Our target is the flagellar protein FliJ from Rhodospirillales. The site is a helical surface with hydrophobic and aromatic side chains in the middle and charged ones toward either end.

Here is the target sequence: MAAGLKNLIRLHEWTVDERRRELGLHIRHLNELDQRVRDLEAELKREQALAGAGDMGITFGAYYNLFRYRRAHLDEKIRAKEREILEARDILSQAYMELKKYQVADEIRRREIALEDARREQAELDELGLQLYRRQSARRQAVRQKAVRSTG

And here is our starting design, a 90-residue minibinder: MTKEEVEKQMKIIRELNGKYAGEKAKEQSKEFDEIKELRDNGKITKEEKDERMDKKIEEAMEENKSLMKEHRGQMEELKEILEELEEEEE

The two are predicted to dock like this:
């Protein structure tokens, strides 16, 4: 029973660690998408500067329209990843709650065992005290009986 | 070439490159819409849609940057000729 509960705690600790790692991977990917947005915005600024003489007209307009598609596509990916992060965080939270359930059960069991051990130890100490008392009482009674015979 | 001829050539180049860029943009938009439609109809997965969109967008961006570079180069050449003609007039 005790080994089974300890093995369950170990299993759920492993599950929590795995869910934490999975969440970390999603967060890393979101950071990469954010960087891609910043890179895209910097590209637009460079292309606007190169087109700034007005000679590019509709050609730059076509580029800008494509930039809008690309930006929207990245936004879609970011929103999807944010949802995945929230889901992964919920899954991690549930795994942690499950682990805590077994940790509390184990703590309660260990406390019950400690209380029983303390009661047993106290009973042993009480019995030892009673044995010493009886030993001393027998000695005192033997001394009194010896004294009674001597006066007699 | 005269100043008038250079200026006329610059106008022609703007119009031709602009029309070409506009036509390419319509083709590219149509391709993006077709990929999205395949996903909406369940013919490809979300992962496949994202992969195909990424590839098509990057191809389109490369094409548009090349066109802008070519257009800019053509205009710079004509502007240099125009400046030389203006200096000779002085």
């Amino acid at each position: 029973m005790a080994a089974g509960l300890k093995n369950l705690i170990r299993l759920h600790e492993w599950t929590v660690d795995e869910r934490r790692r999975e969440l970390g991977l999603h967060i890393r990917h979101l950071n990469e998408l954010d960087q891609r947005v910043r890179d895209l915005e910097a590209e637009l600024k460079r292309e606007q500067a190169l087109a700034g003489a007005g000679d590019m007209g509709i050609t730059f307009g076509a580029y800008y329209n494509l930039f809008r598609y690309r930006r929207a596509h990245l936004d879609e990916k970011i929103r999807a990843k944010e949802r995945e992060i929230l889901e992964a965080r919920d899954i991690l939270s549930q795994a942690y709650m499950e682990l805590k359930k077994y940790q509390v059960a184990d703590e309660i069991r260990r406390r019950e065992i400690a209380l029983e051990d303390a009661r047993r130890e106290q009973a042993e100490l009480d019995e030892l005290g009673l044995q010493l008392y009886r030993r001393q009482s027998a000695r005192r009674q033997a001394v009194r009986q010896k004294a009674v015979r001597s006066t007699g | 070439m005269t100043k008038e001829e250079v200026e006329k050539q610059m106008k022609i180049i703007r119009e031709l490159n602009g029309k070409y860029a506009g036509e390419k943009a319509k083709e590219q938009s149509k391709e993006f819409d077709e990929i999205k439609e395949l996903r909406d109809n369940g013919k490809i997965t979300k992962e496949e849609k994202d992969e195909r969109m990424d590839k098509k967008i990057e191809e389109a961006m490369e094409e548009n940057k090349s066109l802008m570079k070519e257009h800019r180069g053509q205009m710079e050449e004509l502007k240099e000729i125009l400046e030389e003609l203006e200096e000779e007039e002085e």

All structures and outcomes here are model predictions, so experiments might tell a different story.

The binder begins with its second helix along the site and its first helix contributing from the side. Each step mutates the current lead, meaning the best design so far.

## Step 1: Q28M, K49H, L67D

Together, Q28M, K49H and L67D are predicted to spare affinity for the target. The new methionine settles against target L66, but binder position 49 loses its salt bridge to target E76, and position 67 lets go of target T59. Binder R39 picks up E76, so gains may offset losses. We keep the starting design.

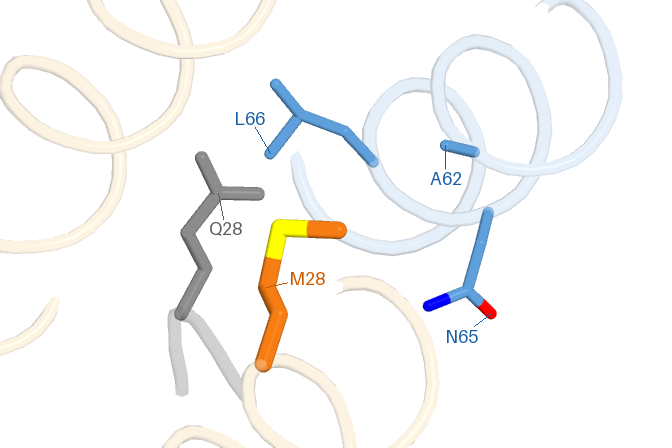
Q28M beside target A62, N65 and L66, with the old side chain gray, the new one orange and target residues blue. Dashes in these pictures mark polar contacts in a single prediction; the text follows the consensus of the predictions, so the two can differ.

## Step 2: I57H

With I57H, the binder is expected to bind less tightly. Isoleucine rests against target R70 and H73, whereas the histidine variant cannot be placed reliably. Perhaps a rigid, polar ring fits poorly between those side chains.

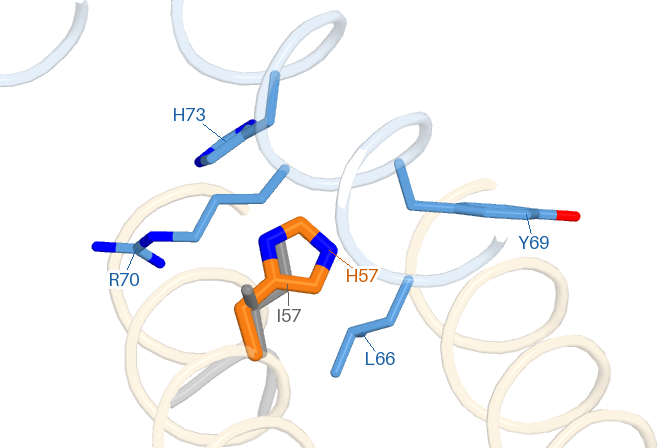
I57H among target L66, Y69, R70 and H73.

## Step 3: I57T

The binder bearing I57T is predicted to stick about as well as the current lead, which stays. Threonine keeps target R70 and trades H73 for L66 and Y69. Like isoleucine, it branches near the backbone, so shape may matter more here than strict hydrophobicity.

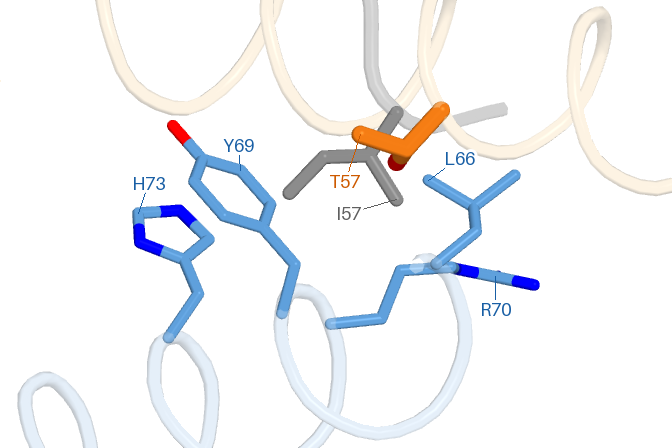
I57T among target L66, Y69, R70 and H73.

## Step 4: Q28L, K79M

The Q28L and K79M mutations compromise predicted affinity. Binder Q28 only grazes target L66, while binder K79 forms a salt bridge with target D55. Methionine cannot replace that charge, a plausible cost, but we have two mutations and no dependable structure.

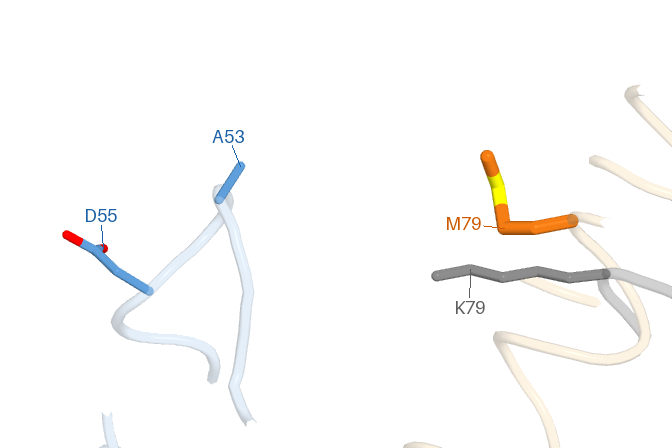
K79M near target A53 and D55.

## Step 5: A21Q

With A21Q, the modelled binder holds less tightly. The small alanine sits against target T59, while glutamine meets target A62 instead. Binder L67 and M68 also lose their respective contacts with target T59 and M56, suggesting that the longer side chain disturbs nearby packing.

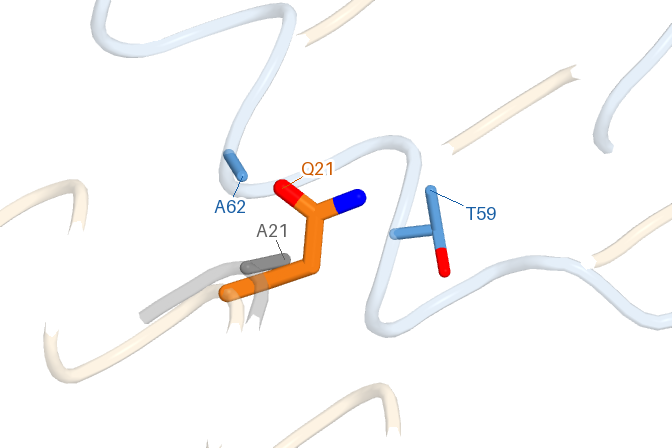
A21Q beside target T59 and A62.

## Step 6: F32K

The binder bearing F32K is expected to stick about as well as the current lead, so we leave it behind. Phenylalanine touches target L66 and Y69, and lysine keeps only Y69 as other contacts rearrange. Its long hydrocarbon stem may partly stand in for the ring.

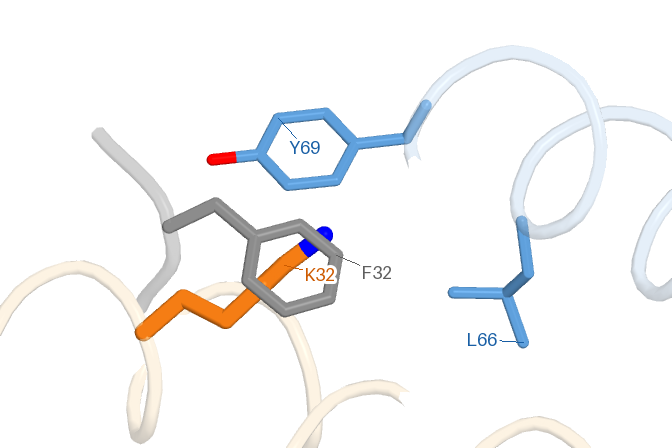
F32K beside target L66 and Y69.

## Step 7: L67I

The L67I mutation boosts predicted affinity, and we carry it forward. Curiously, isoleucine only brushes target T59, where leucine packs against it, so the local contact doesn't explain the gain. A new salt bridge between binder R72 and target E47 may contribute.

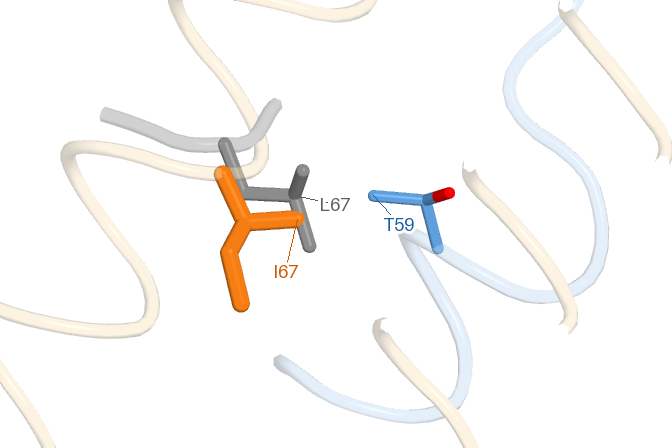
L67I beside target T59.

## Step 8: K46W, H71F

With K46W and H71F, the binder is predicted to bind more tightly, and both join the current lead. Where lysine hardly reaches the target, tryptophan spreads across its H73, E76, K77 and A80. Notice that even charged residues offer carbon surfaces for a broad ring to cover.

At the other end, phenylalanine gives up histidine's hydrogen bonds to target T59 and the D55 backbone, and lies against target D55, M56 and I58. Aromatic packing at both ends probably helps, though we cannot divide the credit.

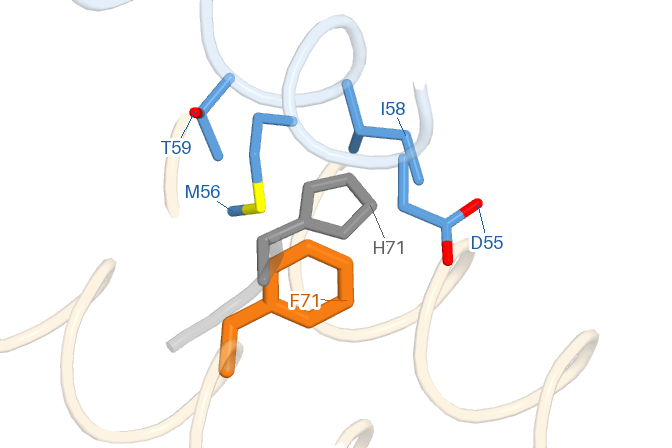
H71F among target D55, M56, I58 and T59.

## Step 9: F32L, M61I, M68R

The binder bearing F32L, M61I and M68R is computed to stick better than the current lead, and replaces it. Binder positions 32 and 61 both release target L66, keeping Y69 and R70 respectively. Arginine preserves methionine's contact with target M56, while forming a salt bridge to E47 and a hydrogen bond to T59.

A greasy stem with a charged tip seems well suited to that mixed patch. However, binder S29 and D33 also gain contacts with target Y69, and the improvement belongs to all three mutations as a set.

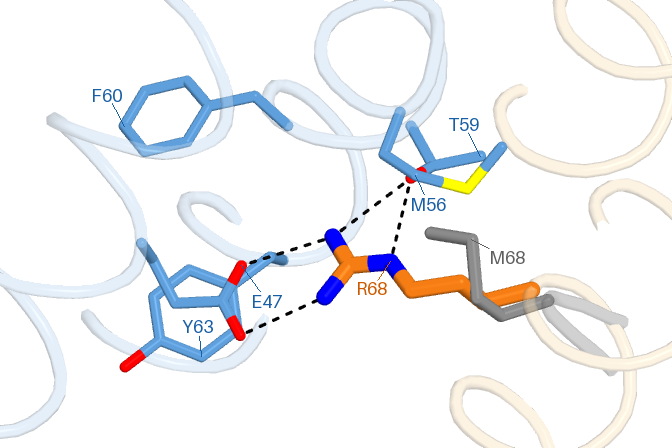
M68R among target E47, M56, T59, F60 and Y63.

## Step 10: K49Y

The K49Y mutation leaves predicted affinity about the same, and we keep lysine. Tyrosine exchanges the salt bridge to target E76 for a hydrogen bond, and leans on E76 and H73. Meanwhile, binder W46 and D50 lose their packing against that histidine, so the trade may simply be even.

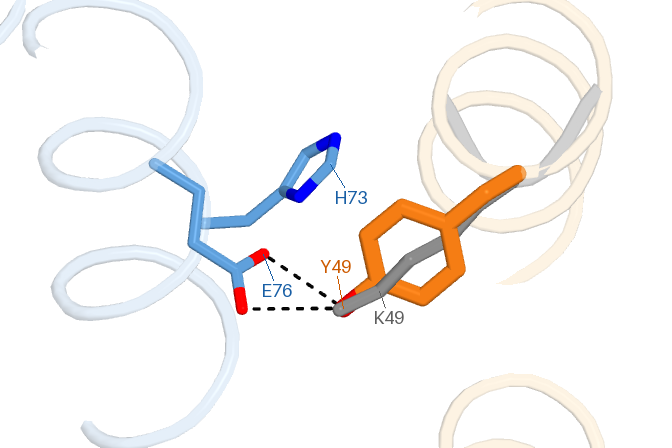
K49Y beside target H73 and E76.

## Step 11: D33N, K49R, I61F

With D33N, K49R and I61F, the binder is expected to bind less tightly. Yet each position keeps its target partner: Y69, E76 and R70, respectively. Binder W46 and D50 stop packing against target H73, but that also happens in step 10 without a penalty, so the contacts leave this result unexplained.

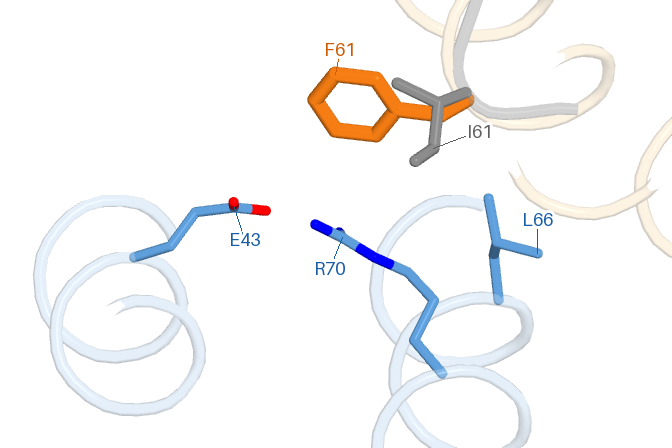
I61F near target E43, L66 and R70.

## Step 12: D50T

The binder bearing D50T is predicted to stick about as well as the current lead, which we retain. Threonine still touches target H73, but lacks aspartate's hydrogen bond to it and its salt bridge to target K77. Those bonds seem dispensable, perhaps because binder D54 also pairs with K77.

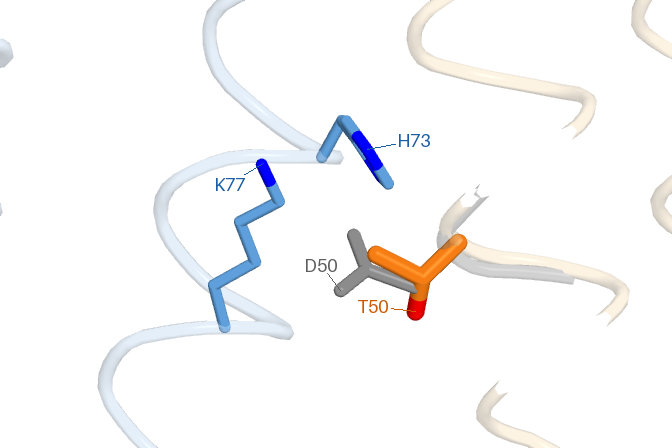
D50T beside target H73 and K77.

## Step 13: S29I, W46Y

The S29I and W46Y mutations lower computed affinity. Isoleucine touches target N65 and Y69 but cannot make serine's hydrogen bonds to them, and binder A25 loses its backbone hydrogen bond to N65. Tyrosine, meanwhile, finds no stable hold on the patch that tryptophan covers. Either loss could be responsible.

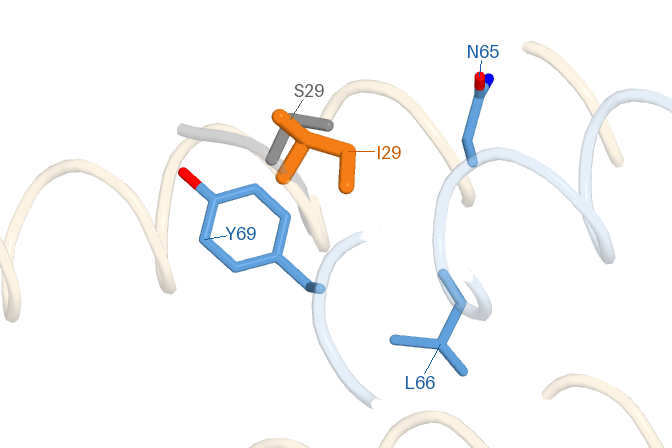
S29I beside target N65, L66 and Y69.

## Step 14: L32A, K49R, M75Y

With L32A, K49R and M75Y, the modelled binder holds less tightly. Alanine still meets target Y69, and tyrosine gains a hydrogen bond to target D55, but arginine drops the salt bridge to target E76. Binder R14 also loses its bridge to D55, and binder S29 its hydrogen bond to Y69. Together, these losses may outweigh the new bond.

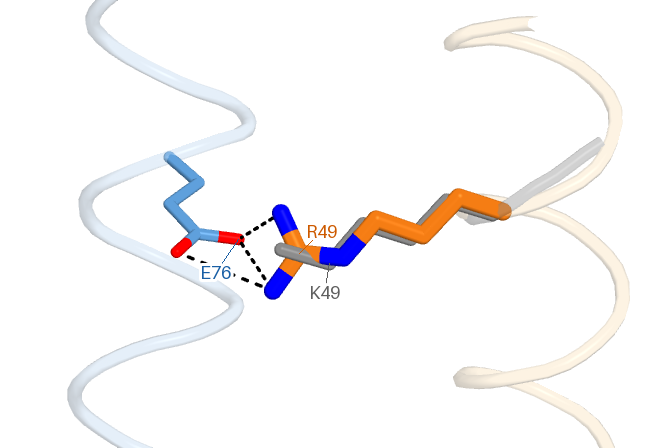
K49R beside target E76.

## Step 15: G18A, R68K

The binder bearing G18A and R68K is expected to stick about as well as the current lead, and neither mutation is kept. Alanine adds packing against target I58 as binder R14 withdraws from it. Lysine loses the hydrogen bond to target T59 but retains E47 and M56, suggesting that either long, positive side chain can serve.

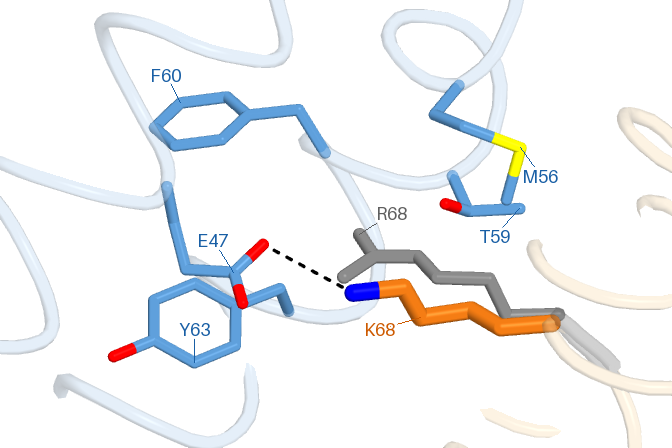
R68K among target E47, M56, T59, F60 and Y63.

## Step 16: R72H

The R72H mutation is predicted to spare affinity, and the current lead stands. By now, binder R72 simply rests against target M56, without its earlier salt bridge. Histidine makes the same contact, which probably explains the tie.

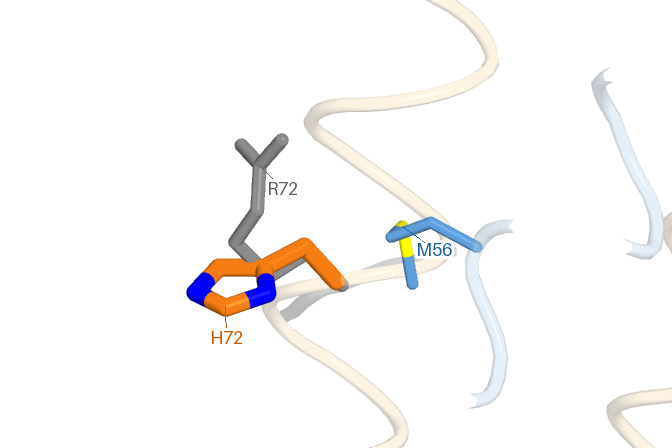
R72H beside target M56.

## Step 17: L32E, K49I

With L32E and K49I, the binder is predicted to bind far less tightly, and no reliable arrangement emerges. Glutamate puts a negative charge where leucine meets target Y69, while isoleucine cannot form lysine's salt bridge to target E76. Earlier variants tolerate losing that bridge, so we might suspect the glutamate, but neither mutation is tested alone.

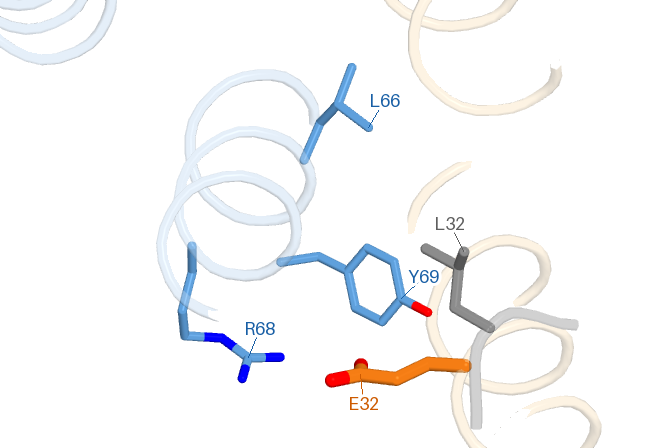
L32E near target L66, R68 and Y69.

## Step 18: R14L, S29H

The binder bearing R14L and S29H is computed to stick worse than the current lead. Leucine keeps target I58 but forfeits the salt bridge to target D55. Histidine touches target N65 and Y69 without serine's hydrogen bonds, and binder A25 again loses N65. The echo of step 13 suggests that bulk at binder position 29 disrupts this polar network, though both steps include a second mutation.

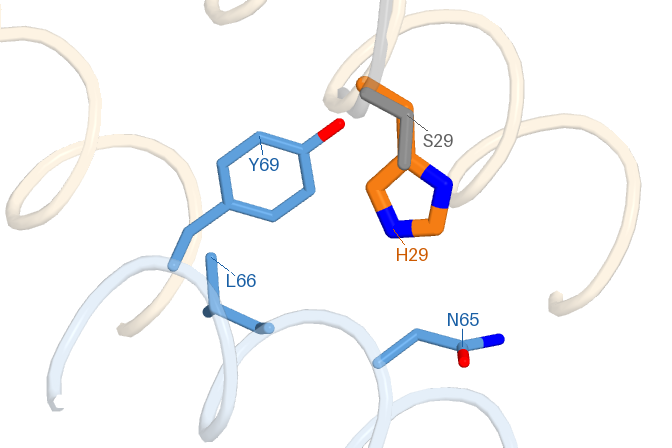
S29H beside target N65, L66 and Y69.

## The resulting design

Our best design comes from step 9 and carries F32L, K46W, M61I, L67I, M68R and H71F. Its predicted binding is far better than that of the starting design, and its interface is modelled with confidence.

Here is its sequence: MTKEEVEKQMKIIRELNGKYAGEKAKEQSKELDEIKELRDNGKITWEEKDERMDKKIEEAIEENKSIRKEFRGQMEELKEILEELEEEEE

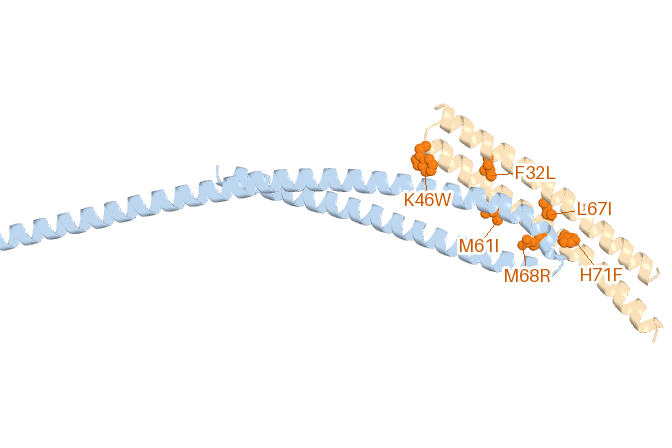
The whole final complex, with the target pale blue, the binder pale orange and side chains that differ from the start as orange spheres.

So what does this target want? The predictions favor aromatic residues at both ends of the interface: tryptophan at binder position 46, over target H73, E76, K77 and A80, and phenylalanine at binder position 71, against target D55, M56 and I58. They also favor a long, positive side chain at binder position 68 to reach target E47, and isoleucine over leucine at 67.

In the middle, the favored binder keeps alanine at 21 and a small hydrogen-bonding serine at 29, facing target N65 and Y69. Branched side chains at binder positions 32, 57 and 61 cover target Y69, R70 and H73, while binder R14 and K79 supply positive charge beside target D55. Binder positions 49, 50 and 72 allow some variation.

Finally, the predictions argue against glutamine at binder position 21 and histidine at 57. More tentatively, since these mutations come in combinations, they discourage bulk at 29, negative charge at 32, and removing the positive partners of target D55.